Target, a DUF488 domain-containing protein from Rhodothermus marinus: MVEQIFTIGVYGRDEESFFTALTQNKIDTFCDIRQRRGVRGRAYRFVNKNYLCQKLKALGIRYVHLKRLAPTKELRAIQQAADRKKSILKRQRTSLAPDFVESYKQVCLSGISPADIFRELPEDAKRIVFFCVEKDPRACHRSILTDWIQQKENIPVVHL

Starting minibinder, 85 residues: DNPFEGMSIEELAEEFKKIPKMGKKEIDERLEALKKFAKKDKIKVQQMLDLMDLDLDDFEDEKSIKIAEMFLNALQDYIDENLNQ

Predicted starting complex, target first:
């Protein structure tokens, strides 16, 4: 079934490099794990939902919005407060607050298994990517998710 | 002269919630004042933008969300085009 997991962010990428990373790695299924599927400003509008979905379809990549894996507003507020205390931007973040990490696991991951997530994907999904916007996977819930999957499944993970 | 200088992040968030209720002229004036402030303190304005993005979920209707998004987009585009290398 799923044989390879990737993650990808968008900050620091232009449109060409973002989509080339997907096609070069033969990704067949794109898993959007964002609560809101848009990024302010035109520099990253290529990952706003409507354009993103149309572009992925043209590339033969299936799109799935896994909203249950997106942090809630309350969880995002925890991390926003930590960023403010350190005087850093979301776009500059390189790590996550411990309270965010623990809360994400309890809210989004407790009570389910990786198999529950994979059942939401196309039956023939093999090479999947989890997407959120942050540049560094260590600054994003995508790393929490993929670490948790690897604890339960023997599937290799590559952070793009 | 700049109404946003000296505001806390919480005060800025309350001012942001008022944007969809303003007329176009007042919105434009607020946008210009924030652009000027961004020249002085780009990081603080970008932190304000991060907080404003979080607060978008507090708006009750589609029209208010669109106005708020247009405001955020305009300010982010200004910073990207004029204040980033």

The target site is rich in positive charge. It spans a helical stretch (K73 to R84) and loops carrying R36, R40, R42 and S87 to Q92. The binder meets it mainly with helix 3 (including positions 43 to 58) and helix 4 (including 69 to 81). All structures and outcomes here are computed, and none is confirmed by experiment.

## Mutant 1

Binder L49 rests on target R40, while D57 and E81 form salt bridges with target R76 and R42. Do L49W, D57L and E81K push affinity up or down?

Far down, by prediction, and no reliable pose emerges. Removing two acids and adding a lysine probably suits this positive site poorly, though the bulky tryptophan may contribute.

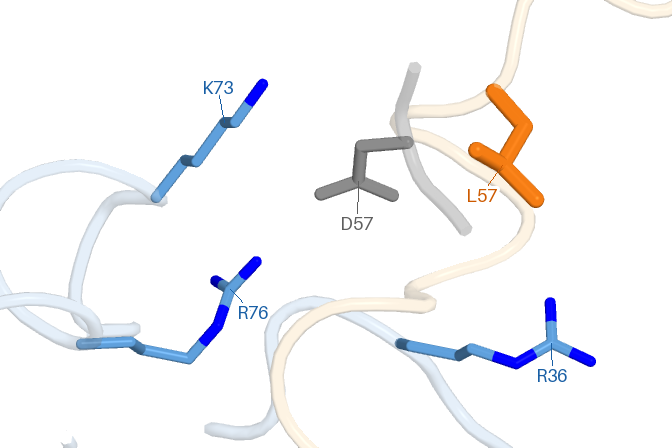
D57L (old side chain gray, new orange) with target R36, K73 and R76 (blue). Only one of the repeated predictions is pictured each time, with dashes for its possible hydrogen bonds; the discussion ignores those that don't recur across predictions.

## Mutant 2

Binder D50 pairs with target R40 and hydrogen-bonds to the K90 backbone. E69 grazes target R36, and L72 lies against target R40. Would you expect D50T, E69I and L72I to help engagement?

No, they should hinder it greatly. I72 keeps its contact and I69 has no lasting one. T50 trades both polar bonds for packing on target Q80, a plausible cause.

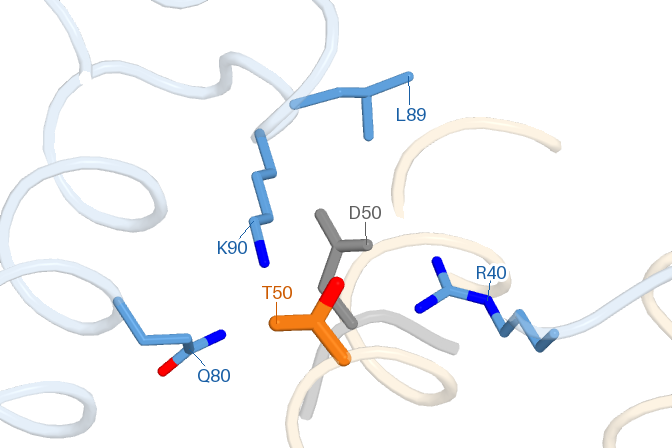
D50T with target R40, Q80, L89 and K90.

## Mutant 3

Binder L51 only brushes target Q80 and R84. If built, would L51P beat the running best?

Probably not; it is predicted to fall short. P51 meets target Q80, but neighboring D50 loses its bonds to target R40 and K90. Proline likely distorts helix 3.

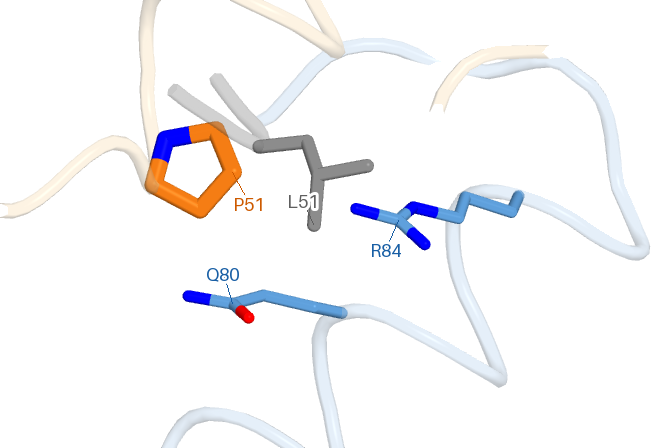
L51P with target Q80 and R84.

## Mutant 4

Binder E10, in helix 1, skims target R84, D50 holds target R40 and K90, and E81 pairs with target R42. Are E10Y, D50M and E81D likely to gain or lose affinity?

A large loss is predicted. Y10 stays peripheral and D81 keeps the salt bridge. M50 contacts target Q80 and K90 but cannot pair with R40, again suggesting that D50's charge matters.

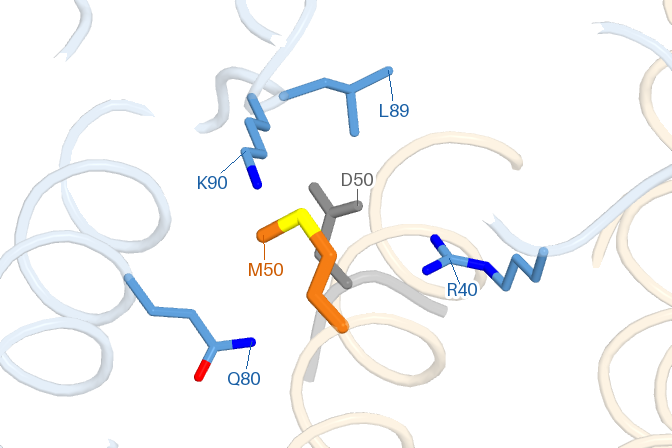
D50M with target R40, Q80, L89 and K90.

## Mutant 5

Binder E10 grazes target R84, Q47 lies on target S87 and L89, and L56 on target R36. Which way do E10N, Q47I and L56I move affinity?

Down, by prediction. N10 and I47 both engage target R84, but I56 nearly leaves target R36, and binder D50 and D55 lose their salt bridges. These losses may outweigh the gains.

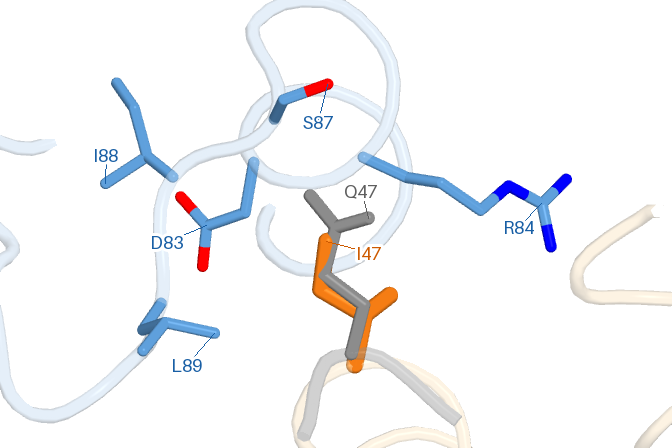
Q47I with target D83, R84, S87, I88 and L89.

## Mutant 6

Binder D77 holds target R42 through a salt bridge and a hydrogen bond to its backbone. Should D77L help the binder engage?

No, it should hinder engagement severely. Leucine sits against target G41 and R42 but makes neither bond, so packing seems a poor substitute here.

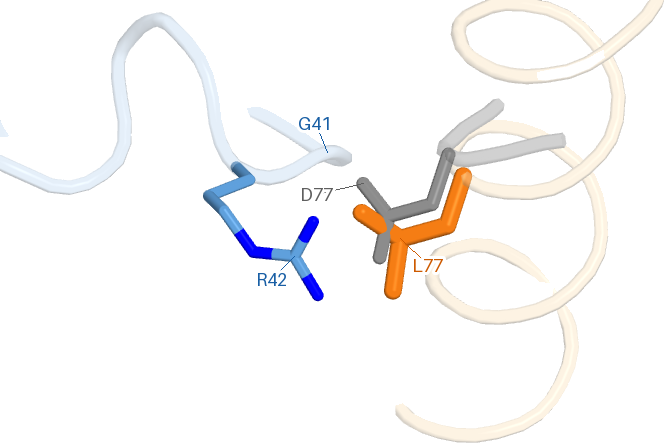
D77L with target G41 and R42.

## Mutant 7

Binder Q47 rests against target S87 and L89. Would Q47L alone outbind the running best?

Most likely, yes: predicted binding improves, and the change is carried forward. L47 touches the same residues, while binder D50 gains packing on target K90 and D55 loses its bridge to target K73. Leucine probably matches the target's nonpolar L89 better. The earlier isoleucine came with other changes, so its own effect is unknown.

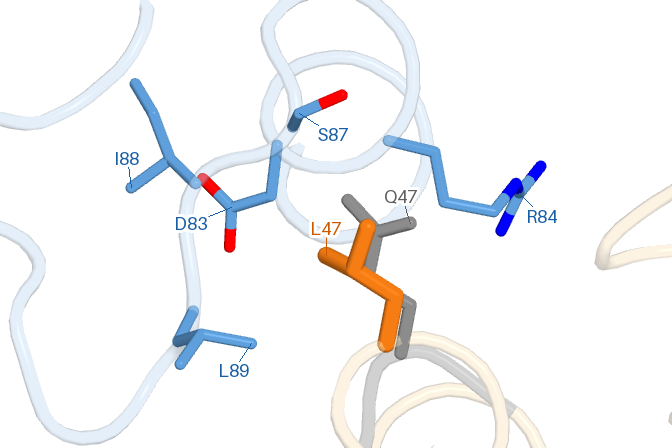
Q47L with target D83, R84, S87, I88 and L89.

## Mutant 8

Binder I43 now just brushes target L89, D55 has no stable partner, and N73 hydrogen-bonds to the target's G41 backbone. Is affinity likely to rise or fall with I43R, D55E and N73S?

It is predicted to rise, and all three join the running best. R43 hydrogen-bonds to target Q92 and the S87 backbone, E55 pairs with target K73, and S73 keeps the existing bond. Longer reach at 43 and 55 may explain the gain.

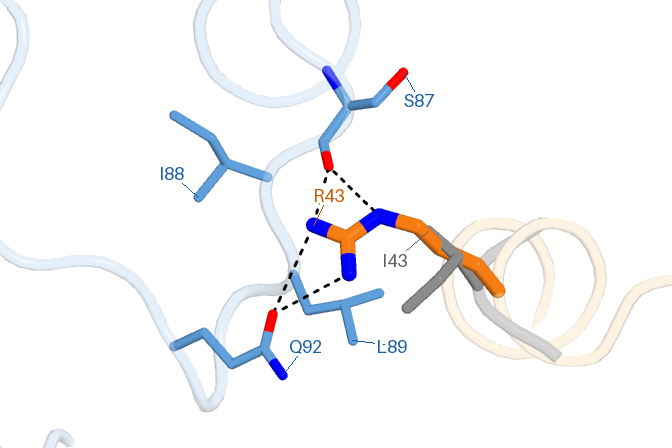
I43R with target S87, I88, L89 and Q92.

## Mutant 9

Binder L51 skims target Q80 and R84, D57 bridges target R36 and R76, and L72 leans on target R40. Do L51Y, D57Q and L72D send affinity up or down?

Down, as modelled. Y51 packs more fully and D72 keeps its contact. Q57 touches both arginines without forming salt bridges, which may be the cost.

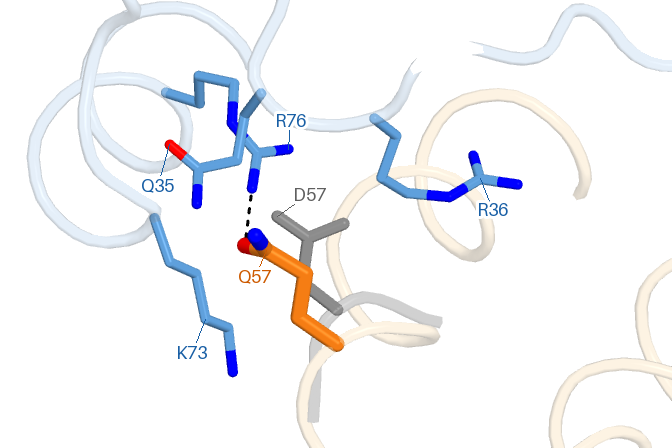
D57Q with target Q35, R36, K73 and R76.

## Mutant 10

Binder E55 pairs with target K73. Would you expect the reversal E55D to aid engagement?

No, it should hinder it badly. D55 finds no steady partner, and binder D50 loses its bridge to target R40. With charge unchanged, glutamate's extra carbon appears important in this version of the binder.

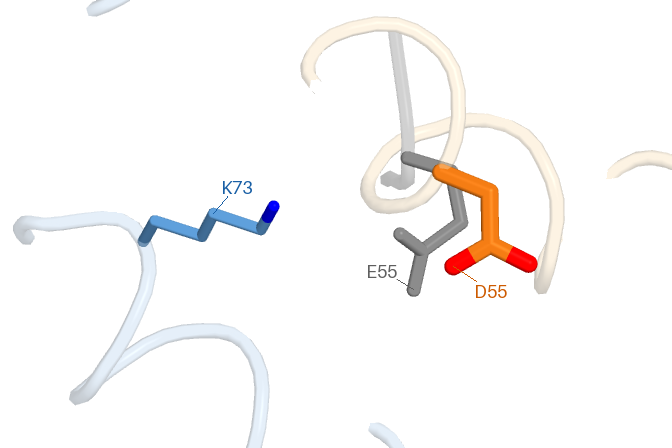
E55D with target K73.

## Mutant 11

Binder L56 lies against target R36. Assuming L56E were built, would it beat the running best?

Probably not; it is predicted to fall far short. E56 makes no lasting contact, and binder L49 and D50 lose contacts with target R40. Even at a positive site, this position seems to need nonpolar packing.

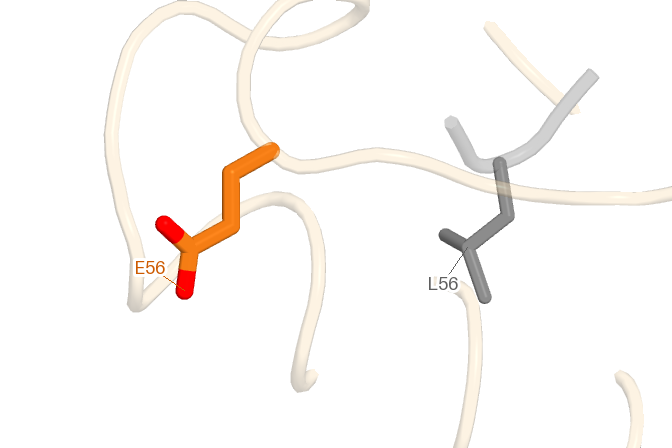
L56E, with the earlier binder laid onto the new pose.

## Mutant 12

Binder L51 grazes target Q80 and R84, L54 nestles among target K73, R76, A77 and Q80, and L56 meets target R36. Do L51Y, L54Q and L56Y gain or lose affinity?

They are expected to lose it. Y51 settles on its two neighbors and Y56 hydrogen-bonds to target R36, but Q54 retains only target Q80. Losing leucine's broad packing at 54 is a likely cause.

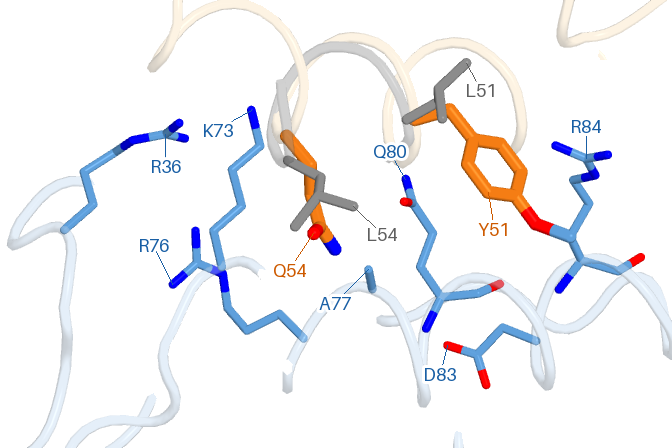
L54Q and L51Y with target residues including K73, R76, A77, Q80 and R84.

## Mutant 13

Binder S8, in a loop, has no regular partner. L49 touches target R40, and D57 bridges target R36 and R76. Where do S8D, L49I and D57E take affinity?

Sharply down, by prediction. D8 stays unengaged, I49 hardly reaches target R40, and E57 keeps only the bridge to target R76. Binder D50 and D53 also lose salt bridges, so similar side chains may still upset the fit around the arginines.

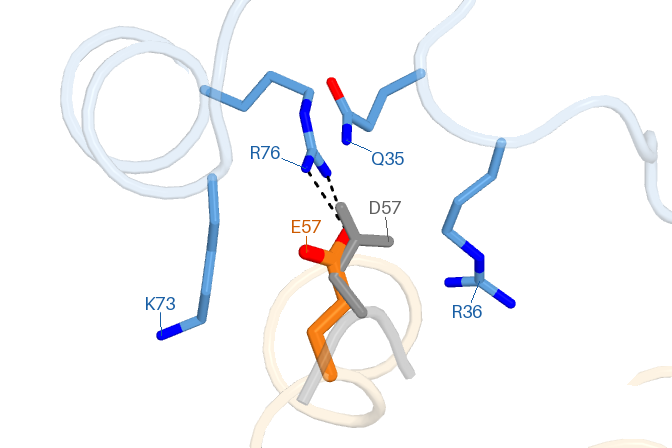
D57E with target Q35, R36, K73 and R76.

## Mutant 14

Binder L49 rests on target R40, E55 pairs with target K73, and D80 brushes target A43. Should L49S, E55N and D80K help engagement?

No, they should hinder it greatly. The binder cannot be placed reliably, so contacts offer no explanation, though the shift toward positive charge is a suspect.

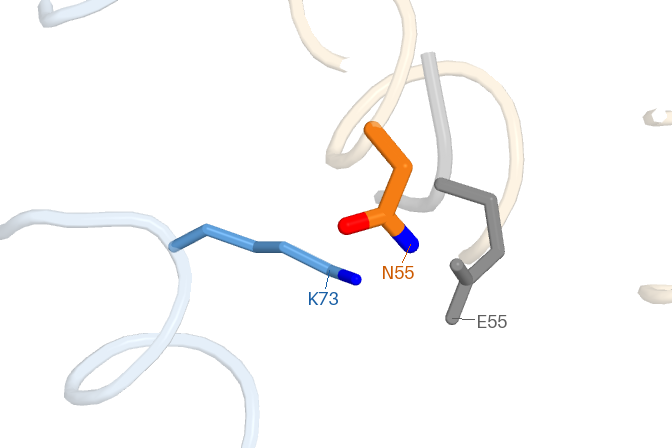
E55N with target K73, the mutant laid onto the earlier design's pose.

## Mutant 15

Binder R43 bonds to target S87 and Q92, L54 sits on the target helix, and L72 on target R40. Would R43M, L54M and L72I outperform the running best?

Probably not; weaker binding is predicted. M54 and I72 keep their partners, while M43 exchanges hydrogen bonds for packing on target L89, possibly a poor trade.

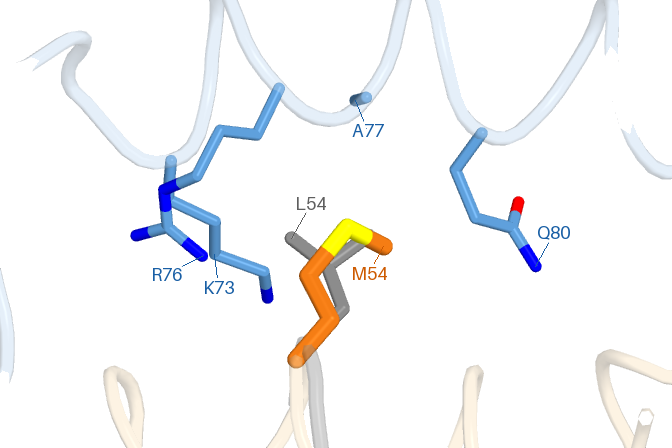
L54M with target K73, R76, A77 and Q80.

## Mutant 16

Binder L72 leans on target R40. Is L72V likely to gain or lose affinity?

Likely neither; predicted affinity holds, and the running best stays. V72 still reaches target R40, suggesting that a smaller nonpolar side chain suffices.

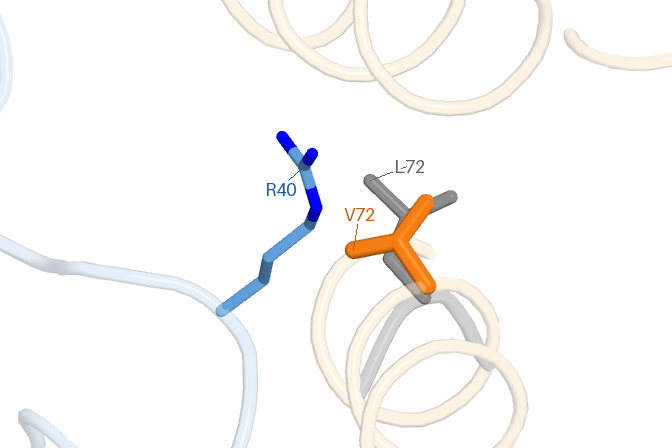
L72V with target R40.

## What the target wants

The best design carries I43R, Q47L, D55E and N73S. It is predicted to bind far better than the start, with a confidently modelled interface.

Its sequence: DNPFEGMSIEELAEEFKKIPKMGKKEIDERLEALKKFAKKDKRKVQLMLDLMDLELDDFEDEKSIKIAEMFLSALQDYIDENLNQ

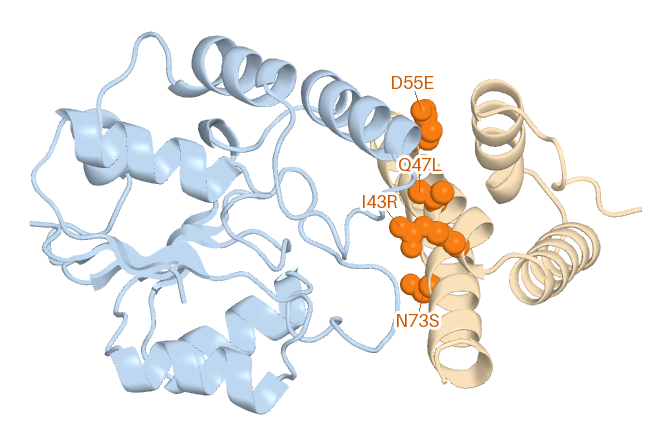
The final complex, with the target pale blue, the binder pale orange and changed side chains as orange spheres.

The predictions favor precisely placed acids on the binder: D50 and D53 at target R40, D53 and D57 at target R36, D57 at target R76, E55 and D58 at target K73, and D77 and E81 at target R42. Single changes support E55 and D77 most directly, while D53 and D58 are untested.

Between these charges, they favor leucine at binder positions 47 and 56, and less certainly at 49 and 54. Position 43 may benefit from a long hydrogen-bond donor, and 72 accepts leucine or valine. They disfavor proline at 51, an acid at 56, a shorter acid at 55, and replacing interface acids with neutral or positive side chains.